User: The target is an HPr family phosphocarrier protein from Bacillus: MIEKQYTIIASTGFARAATLLVRAACKFHSHVFLLHQKKCVNLKNPPKSLIDVMSLGITPGTHIQIRAEGIDEEQALQTIENQVGRSGFIDSS

The starting antibody Fv, numbered sequentially along each chain, is: VH: QVQLVQSGAEVKKPGSSVKVSCKASGYSFTRARISWVRQAPGQGLEYLGIIDPIVGTINYNEKFKGRVTITADKSTSTAYMELSSLRSEDTAVYYCARIDVITLNRKNYYMVWGQGTMVTVSS VL: DVVMTQSPLSLPVTLGQPASISCRSSQSVLGSLGRNRLYWFQQRPGQSPRRLIYEASNRDSGVPDRFSGSGSGTDFTLKISRVEAEDVGVYYCMQSYQLQYTFGQGTKLEIK

Predicted starting complex, target first:
Amino acid sequence: MIEKQYTIIASTGFARAATLLVRAACKFHSHVFLLHQKKCVNLKNPPKSLIDVMSLGITPGTHIQIRAEGIDEEQALQTIENQVGRSGFIDSS
Amino acid sequence: QVQLVQSGAEVKKPGSSVKVSCKASGYSFTRARISWVRQAPGQGLEYLGIIDPIVGTINYNEKFKGRVTITADKSTSTAYMELSSLRSEDTAVYYCARIDVITLNRKNYYMVWGQGTMVTVSS
Amino acid sequence: DVVMTQSPLSLPVTLGQPASISCRSSQSVLGSLGRNRLYWFQQRPGQSPRRLIYEASNRDSGVPDRFSGSGSGTDFTLKISRVEAEDVGVYYCMQSYQLQYTFGQGTKLEIK
């Protein structure tokens, strides 16, 4: 199991970012989770995953962690960072 | 300082079960994973399984998948390992070990072992 | 299962001399992000194991710099530049590349 931490930089477009997260996670064999303020959402259970992500109340300047566990865990995190980072929603540094 | 404190030594009969506890003390259970490893007398280390208490995933060594149950209670910062259908070959020291989730863009990567729990299976 | 093979299994060493322990995996443990999922542990007599090296080459906090790890993919080495009396014990490699983690057989280091 591996993770990356990200800082949220945008409050608008979060529904699109959440959709990108869930869609990207579902392409991989690994389990993928989003963590915010000690709450955990399974990203590989749509349509519930999208509802749960939107329900987290994520705001700019706060942190999320994405955890992946499985045979393709590294590819999963790399793809998620690339797709969501291009949307301008996260600061991946 | 993070410490793992395990339950005391146990003597069990063949065919029974044993449940070993592992309580974490100190800061930050939030990235902790708890693994279980055993060591028969004079032998090497053998992995049993791992739990991530925050996300709820559990992975077992397939050799033990039918006999080992790993659980955690976040409210007490305690992990448990239960081994059923005990045989004499299960006589070993059972260790829990905390291993933090690897944070790829952070340097915080932590591991500590419990003191071990001797389980003796005899008639 | 990824099989981890250590050599030697017994390593008598004179105090102050170097020691070297080999670990080979039956398949590569190198992740696509360039991280070797390989770890070295020390178990002193009567004690719990202690991690020395993580990700093949990184020393854990509080581990003396006489310990070093090297290698990639399938072939790994733990080196002790100058063996001290406190280094007596059994050394294990472990892989976490697959979720079913596996240990080497152990190498018993003894002082001659």

Advisor: Every structure and effect described here is a computed prediction, not a measurement.

User: My colleague thinks VH R33Q with VH R106T binds more poorly than the starting template. Is that true?

Advisor: Yes, predicted binding is far weaker. VH R33 lies against target M1 and forms a salt bridge with target E69, while VH R106 touches target Q5. The variant cannot be placed reliably, so the lost charge pair is only a plausible cause.

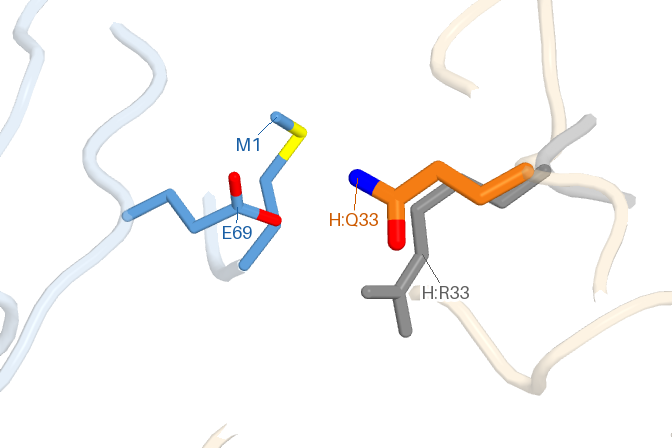
VH R33Q is overlaid on the earlier pose near target M1 and E69, with the old side chain gray, the new orange and the target blue. Throughout, dashed lines are the polar contacts of just the one model drawn; a bond that most other predictions lack is treated as absent in the text.

User: Does VH Y110K help or hurt?

Advisor: It helps in the prediction and joins the template. Neither side chain at this CDR-H3 position steadily touches the target, so the benefit may be indirect. Elsewhere, VH I54 gains packing against target L35 and K38, while VH T57 loses its hydrogen bond to target E69.

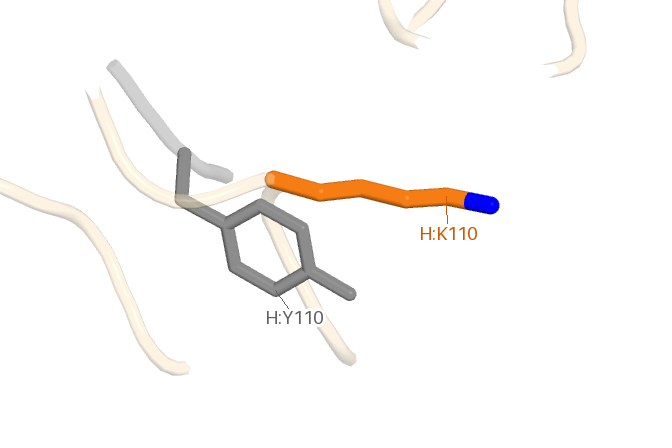
VH Y110K is shown with no target residue close enough to draw.

User: Do VH T103S, VH L104W and VL R37K strengthen binding?

Advisor: No, modelled binding gets much weaker. The tryptophan keeps the backbone hydrogen bond to target E3 and adds contacts with target I2, E74, L77 and Q78, while the other swaps preserve their contacts. VH R106 loses its salt bridge to target E3, which may contribute, but no single swap can be blamed.

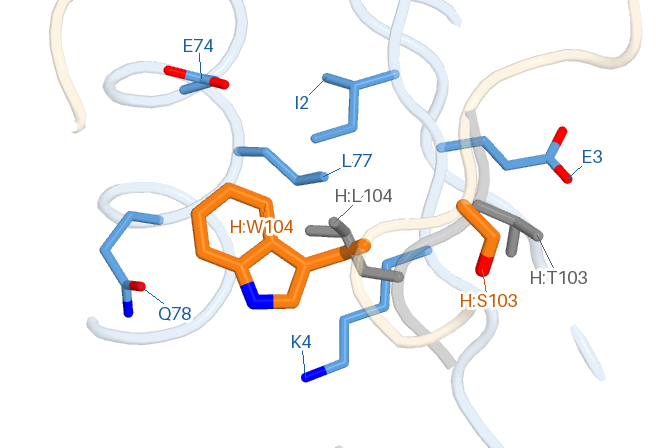
VH L104W and T103S are shown with target I2, E3, K4, E74, L77 and Q78.

User: Does VH R106S undermine what the template does well?

Advisor: Yes, it is predicted to weaken binding. Arginine pairs with target E3, whereas the short, neutral serine makes no lasting contact. VH T103 gains a hydrogen bond to that glutamate, apparently too little to compensate.

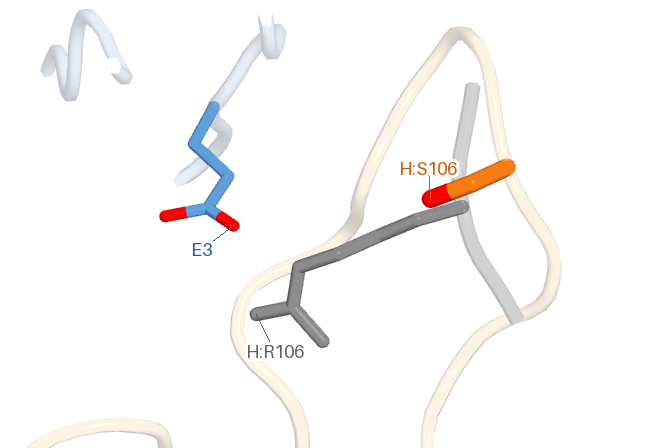
VH R106S is shown with target E3.

User: My colleague expects poorer binding from VH I54M, VH T57F and VL G31K. Do you agree?

Advisor: No, predicted binding is stronger, and all three enter the template. The flexible methionine extends packing from target L35 and K38 to K39. Phenylalanine trades target F33 for M1, H31 and E69. Where glycine only grazes target E74, lysine lies against the acidic target E73 and E74 and hydrogen-bonds to the backbone of target G70 and I71. Any of these could contribute.

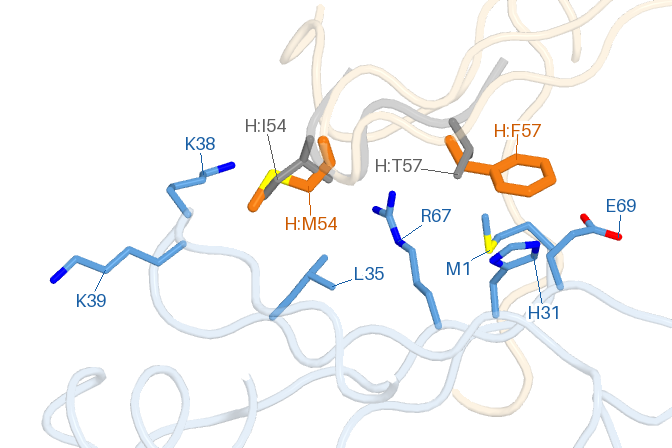
VH I54M and T57F are shown with target M1, H31, L35, K38, K39 and E69.

User: Does VH M54Y with VL K31G help or hurt?

Advisor: It hurts badly in the prediction. Tyrosine still touches target L35 and K38 and adds hydrogen bonds to the target backbone, but glycine gives up the lysine's bonds to target G70 and I71. Either that loss or the bulkier ring could be responsible.

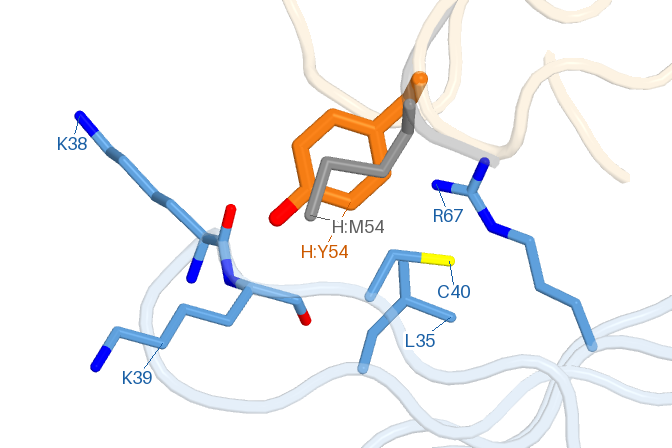
VH M54Y is shown with target L35, K38, K39 and C40.

User: Do VL R37K and VL L99R strengthen binding?

Advisor: No, computed binding gets weaker. VL position 37 loses its salt bridge to target E73, and VL position 99 loses its packing against target E69. Despite its complementary charge, the new arginine finds no steady partner.

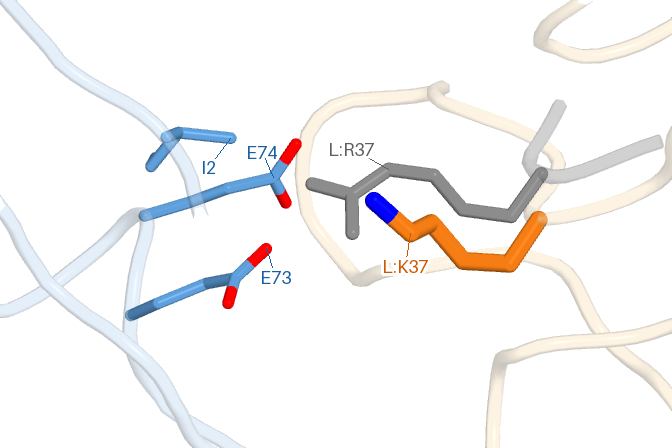
VL R37K is shown with target I2, E73 and E74.

User: Do VH V101P, VH N105Q and VL K31Y undermine the template?

Advisor: Yes, predicted binding falls sharply. Valine nestles against target M1, E3 and R67, whereas proline only brushes target M1. Glutamine loses asparagine's hydrogen bond to target Q5, and tyrosine keeps some packing but none of lysine's hydrogen bonds. VH I102 also loses a backbone bond to target M1, suggesting a disturbed CDR-H3.

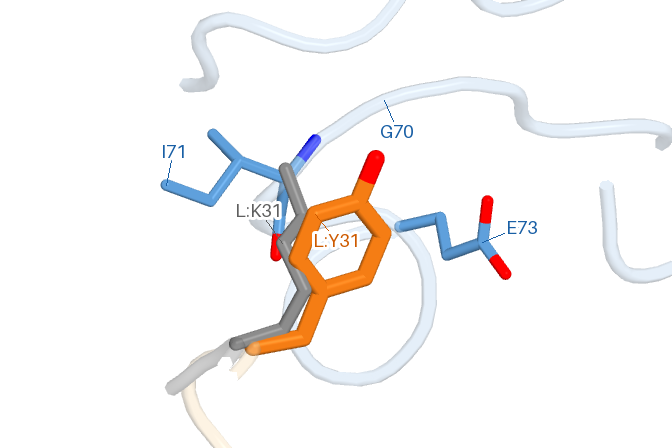
VL K31Y is shown near target G70, I71 and E73, with the old binder overlaid on the new pose.

User: Is my colleague right that VH R31Y binds more poorly?

Advisor: Yes, far more poorly in the prediction. Arginine only grazes target R67, while the tyrosine variant hydrogen-bonds to target R67 and the backbone of target K38. VH M54 and VL K31 each lose some packing, but the contacts do not explain so large a drop.

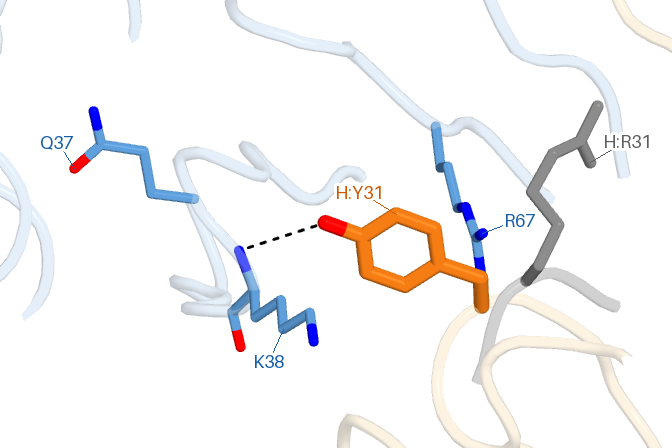
VH R31Y is shown with target Q37, K38 and R67.

User: Does VL R37K alone help or hurt?

Advisor: It hurts predicted binding. The salt bridge to target E73 gives way to glancing contacts with target I2 and E73. Since the charge is unchanged, arginine's longer reach and broader head probably matter in this template.

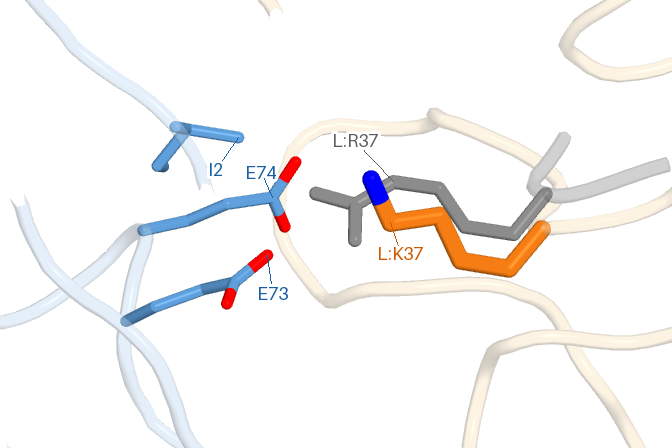
VL R37K is shown beside target I2, E73 and E74.

User: Do VH R33L, D52N and N105D strengthen binding?

Advisor: No, expected binding is far weaker. In the template, VH R33 and D52 pair with target E69 and R67 respectively, and VH N105 bonds to the backbone of target Q5. Removing both charge pairs is a likely cause, though the variant has no dependable pose to inspect.

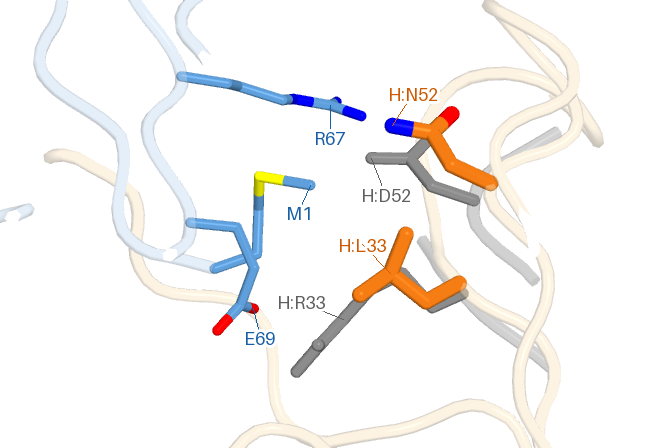
VH D52N and R33L are overlaid on the earlier pose near target M1, R67 and E69.

User: Do VH I99T and VL L99S undermine the template?

Advisor: No, they are predicted to build on it, and both are kept. VH position 99 has no steady target contact before or after, and the VL serine gives up leucine's packing against target E69. Both side chains become smaller and more polar, but the contacts leave the gain unexplained.

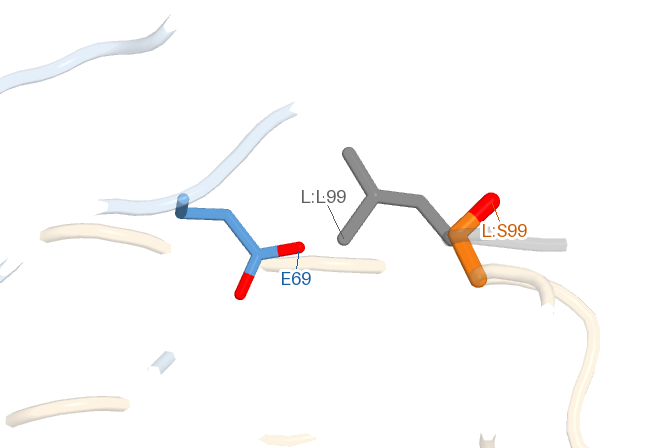
VL L99S is shown with target E69.

User: My colleague suspects VH D52I with VL S32N weakens binding. Does it?

Advisor: Yes, by a large predicted margin. Isoleucine touches target M1 but cannot replace aspartate's salt bridge to target R67. Asparagine keeps the backbone hydrogen bond to target E74 but loses the one from serine's hydroxyl. Either polar loss could matter.

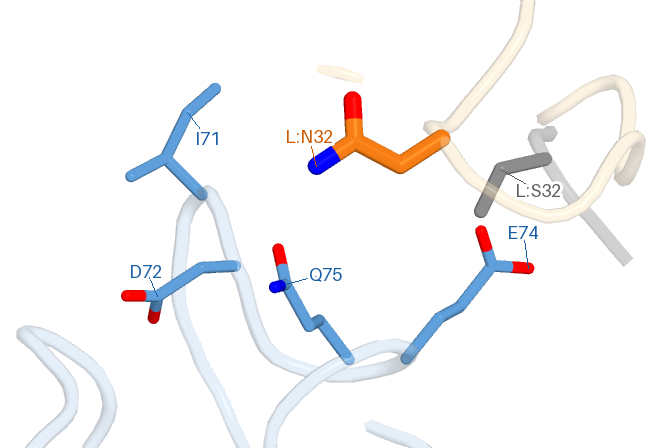
VL S32N is shown with target I71, D72, E74 and Q75.

User: Does VL L33F help or hurt?

Advisor: Neither, as modelled, so the template keeps leucine. Both residues rest against target E74 and bond to it through their backbone. The ring also reaches target Q78, with no evident benefit.

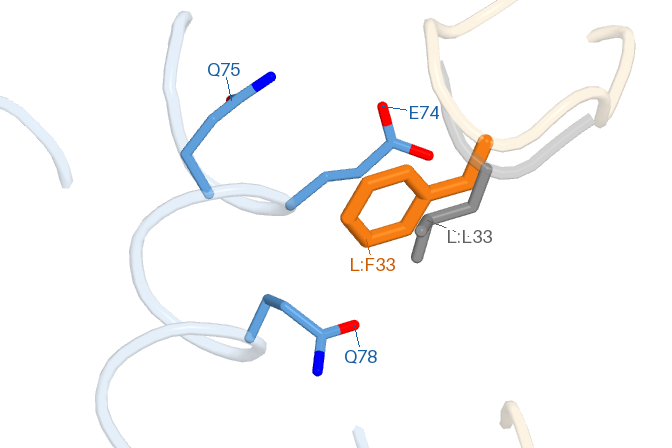
VL L33F is shown with target E74, Q75 and Q78.

User: Does VH F57I strengthen binding?

Advisor: No, predicted binding stays about the same, and phenylalanine remains. Isoleucine retains target M1 and H31 and exchanges target E69 for F33, suggesting that this patch accepts either an aromatic or a branched hydrophobic side chain.

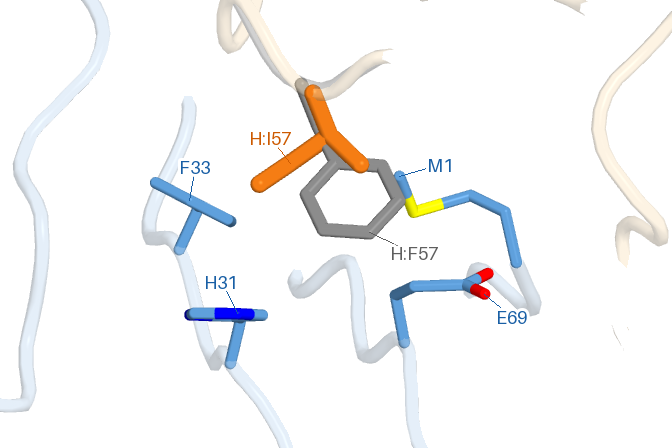
VH F57I is shown with target M1, H31, F33 and E69.

User: Do VH M54F, N105G and R106T undermine the template?

Advisor: Yes, computed binding weakens. Phenylalanine misses methionine's contact with target C40, glycine lets go of target K4 and Q5, and threonine loses the salt bridge to target E3. That last loss echoes VH R106S, though its share here is uncertain.

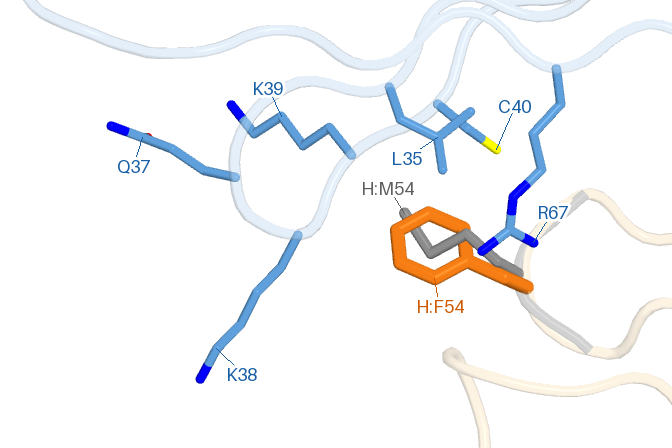
VH M54F is shown with target L35, K38, K39 and C40.

User: Which design is best overall?

Advisor: The template carrying VH I54M, T57F, I99T and Y110K with VL G31K and L99S has a confidently modelled interface and is predicted to bind far better than the start: VH: QVQLVQSGAEVKKPGSSVKVSCKASGYSFTRARISWVRQAPGQGLEYLGIIDPMVGFINYNEKFKGRVTITADKSTSTAYMELSSLRSEDTAVYYCARTDVITLNRKNYKMVWGQGTMVTVSS VL: DVVMTQSPLSLPVTLGQPASISCRSSQSVLKSLGRNRLYWFQQRPGQSPRRLIYEASNRDSGVPDRFSGSGSGTDFTLKISRVEAEDVGVYYCMQSYQSQYTFGQGTKLEIK

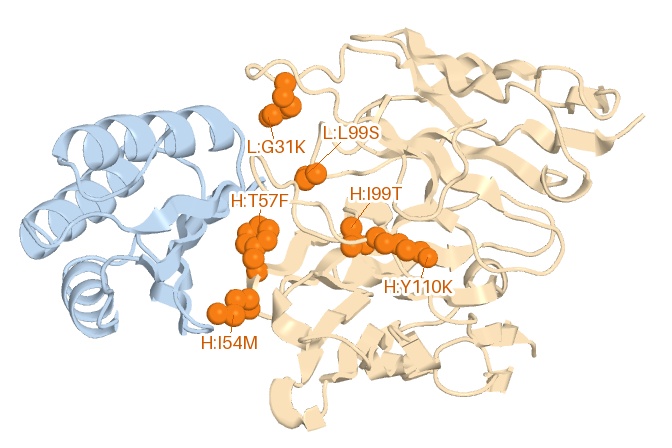
The final complex shows the target in pale blue, the binder in pale orange and the changed side chains as orange spheres.

User: What does this target want from a binder?

Advisor: The predictions favor a CDR-H3 running along the target's first strand, with backbone bonds from VH I102 and L104, compact packing from VH V101, and VH N105 bonding to target Q5. They favor charge pairs from VH D52, VH R106 and VL R37 to target R67, E3 and E73 respectively. Hydrophobic VH M54 and V55, with phenylalanine or isoleucine at VH 57, cover the target's sheet, while VL K31, the hydroxyl of VL S32 and leucine or phenylalanine at VL 33 surround target E74.

The predictions argue against VH R31Y, VH R106S and VL R37K individually. Replacing VH R33, D52, V101 or N105, or VL S32, also looks risky, as do aromatics at VH 54 and 104, though that evidence comes only from combined swaps. Extra contacts from a larger side chain do not by themselves mean better predicted binding.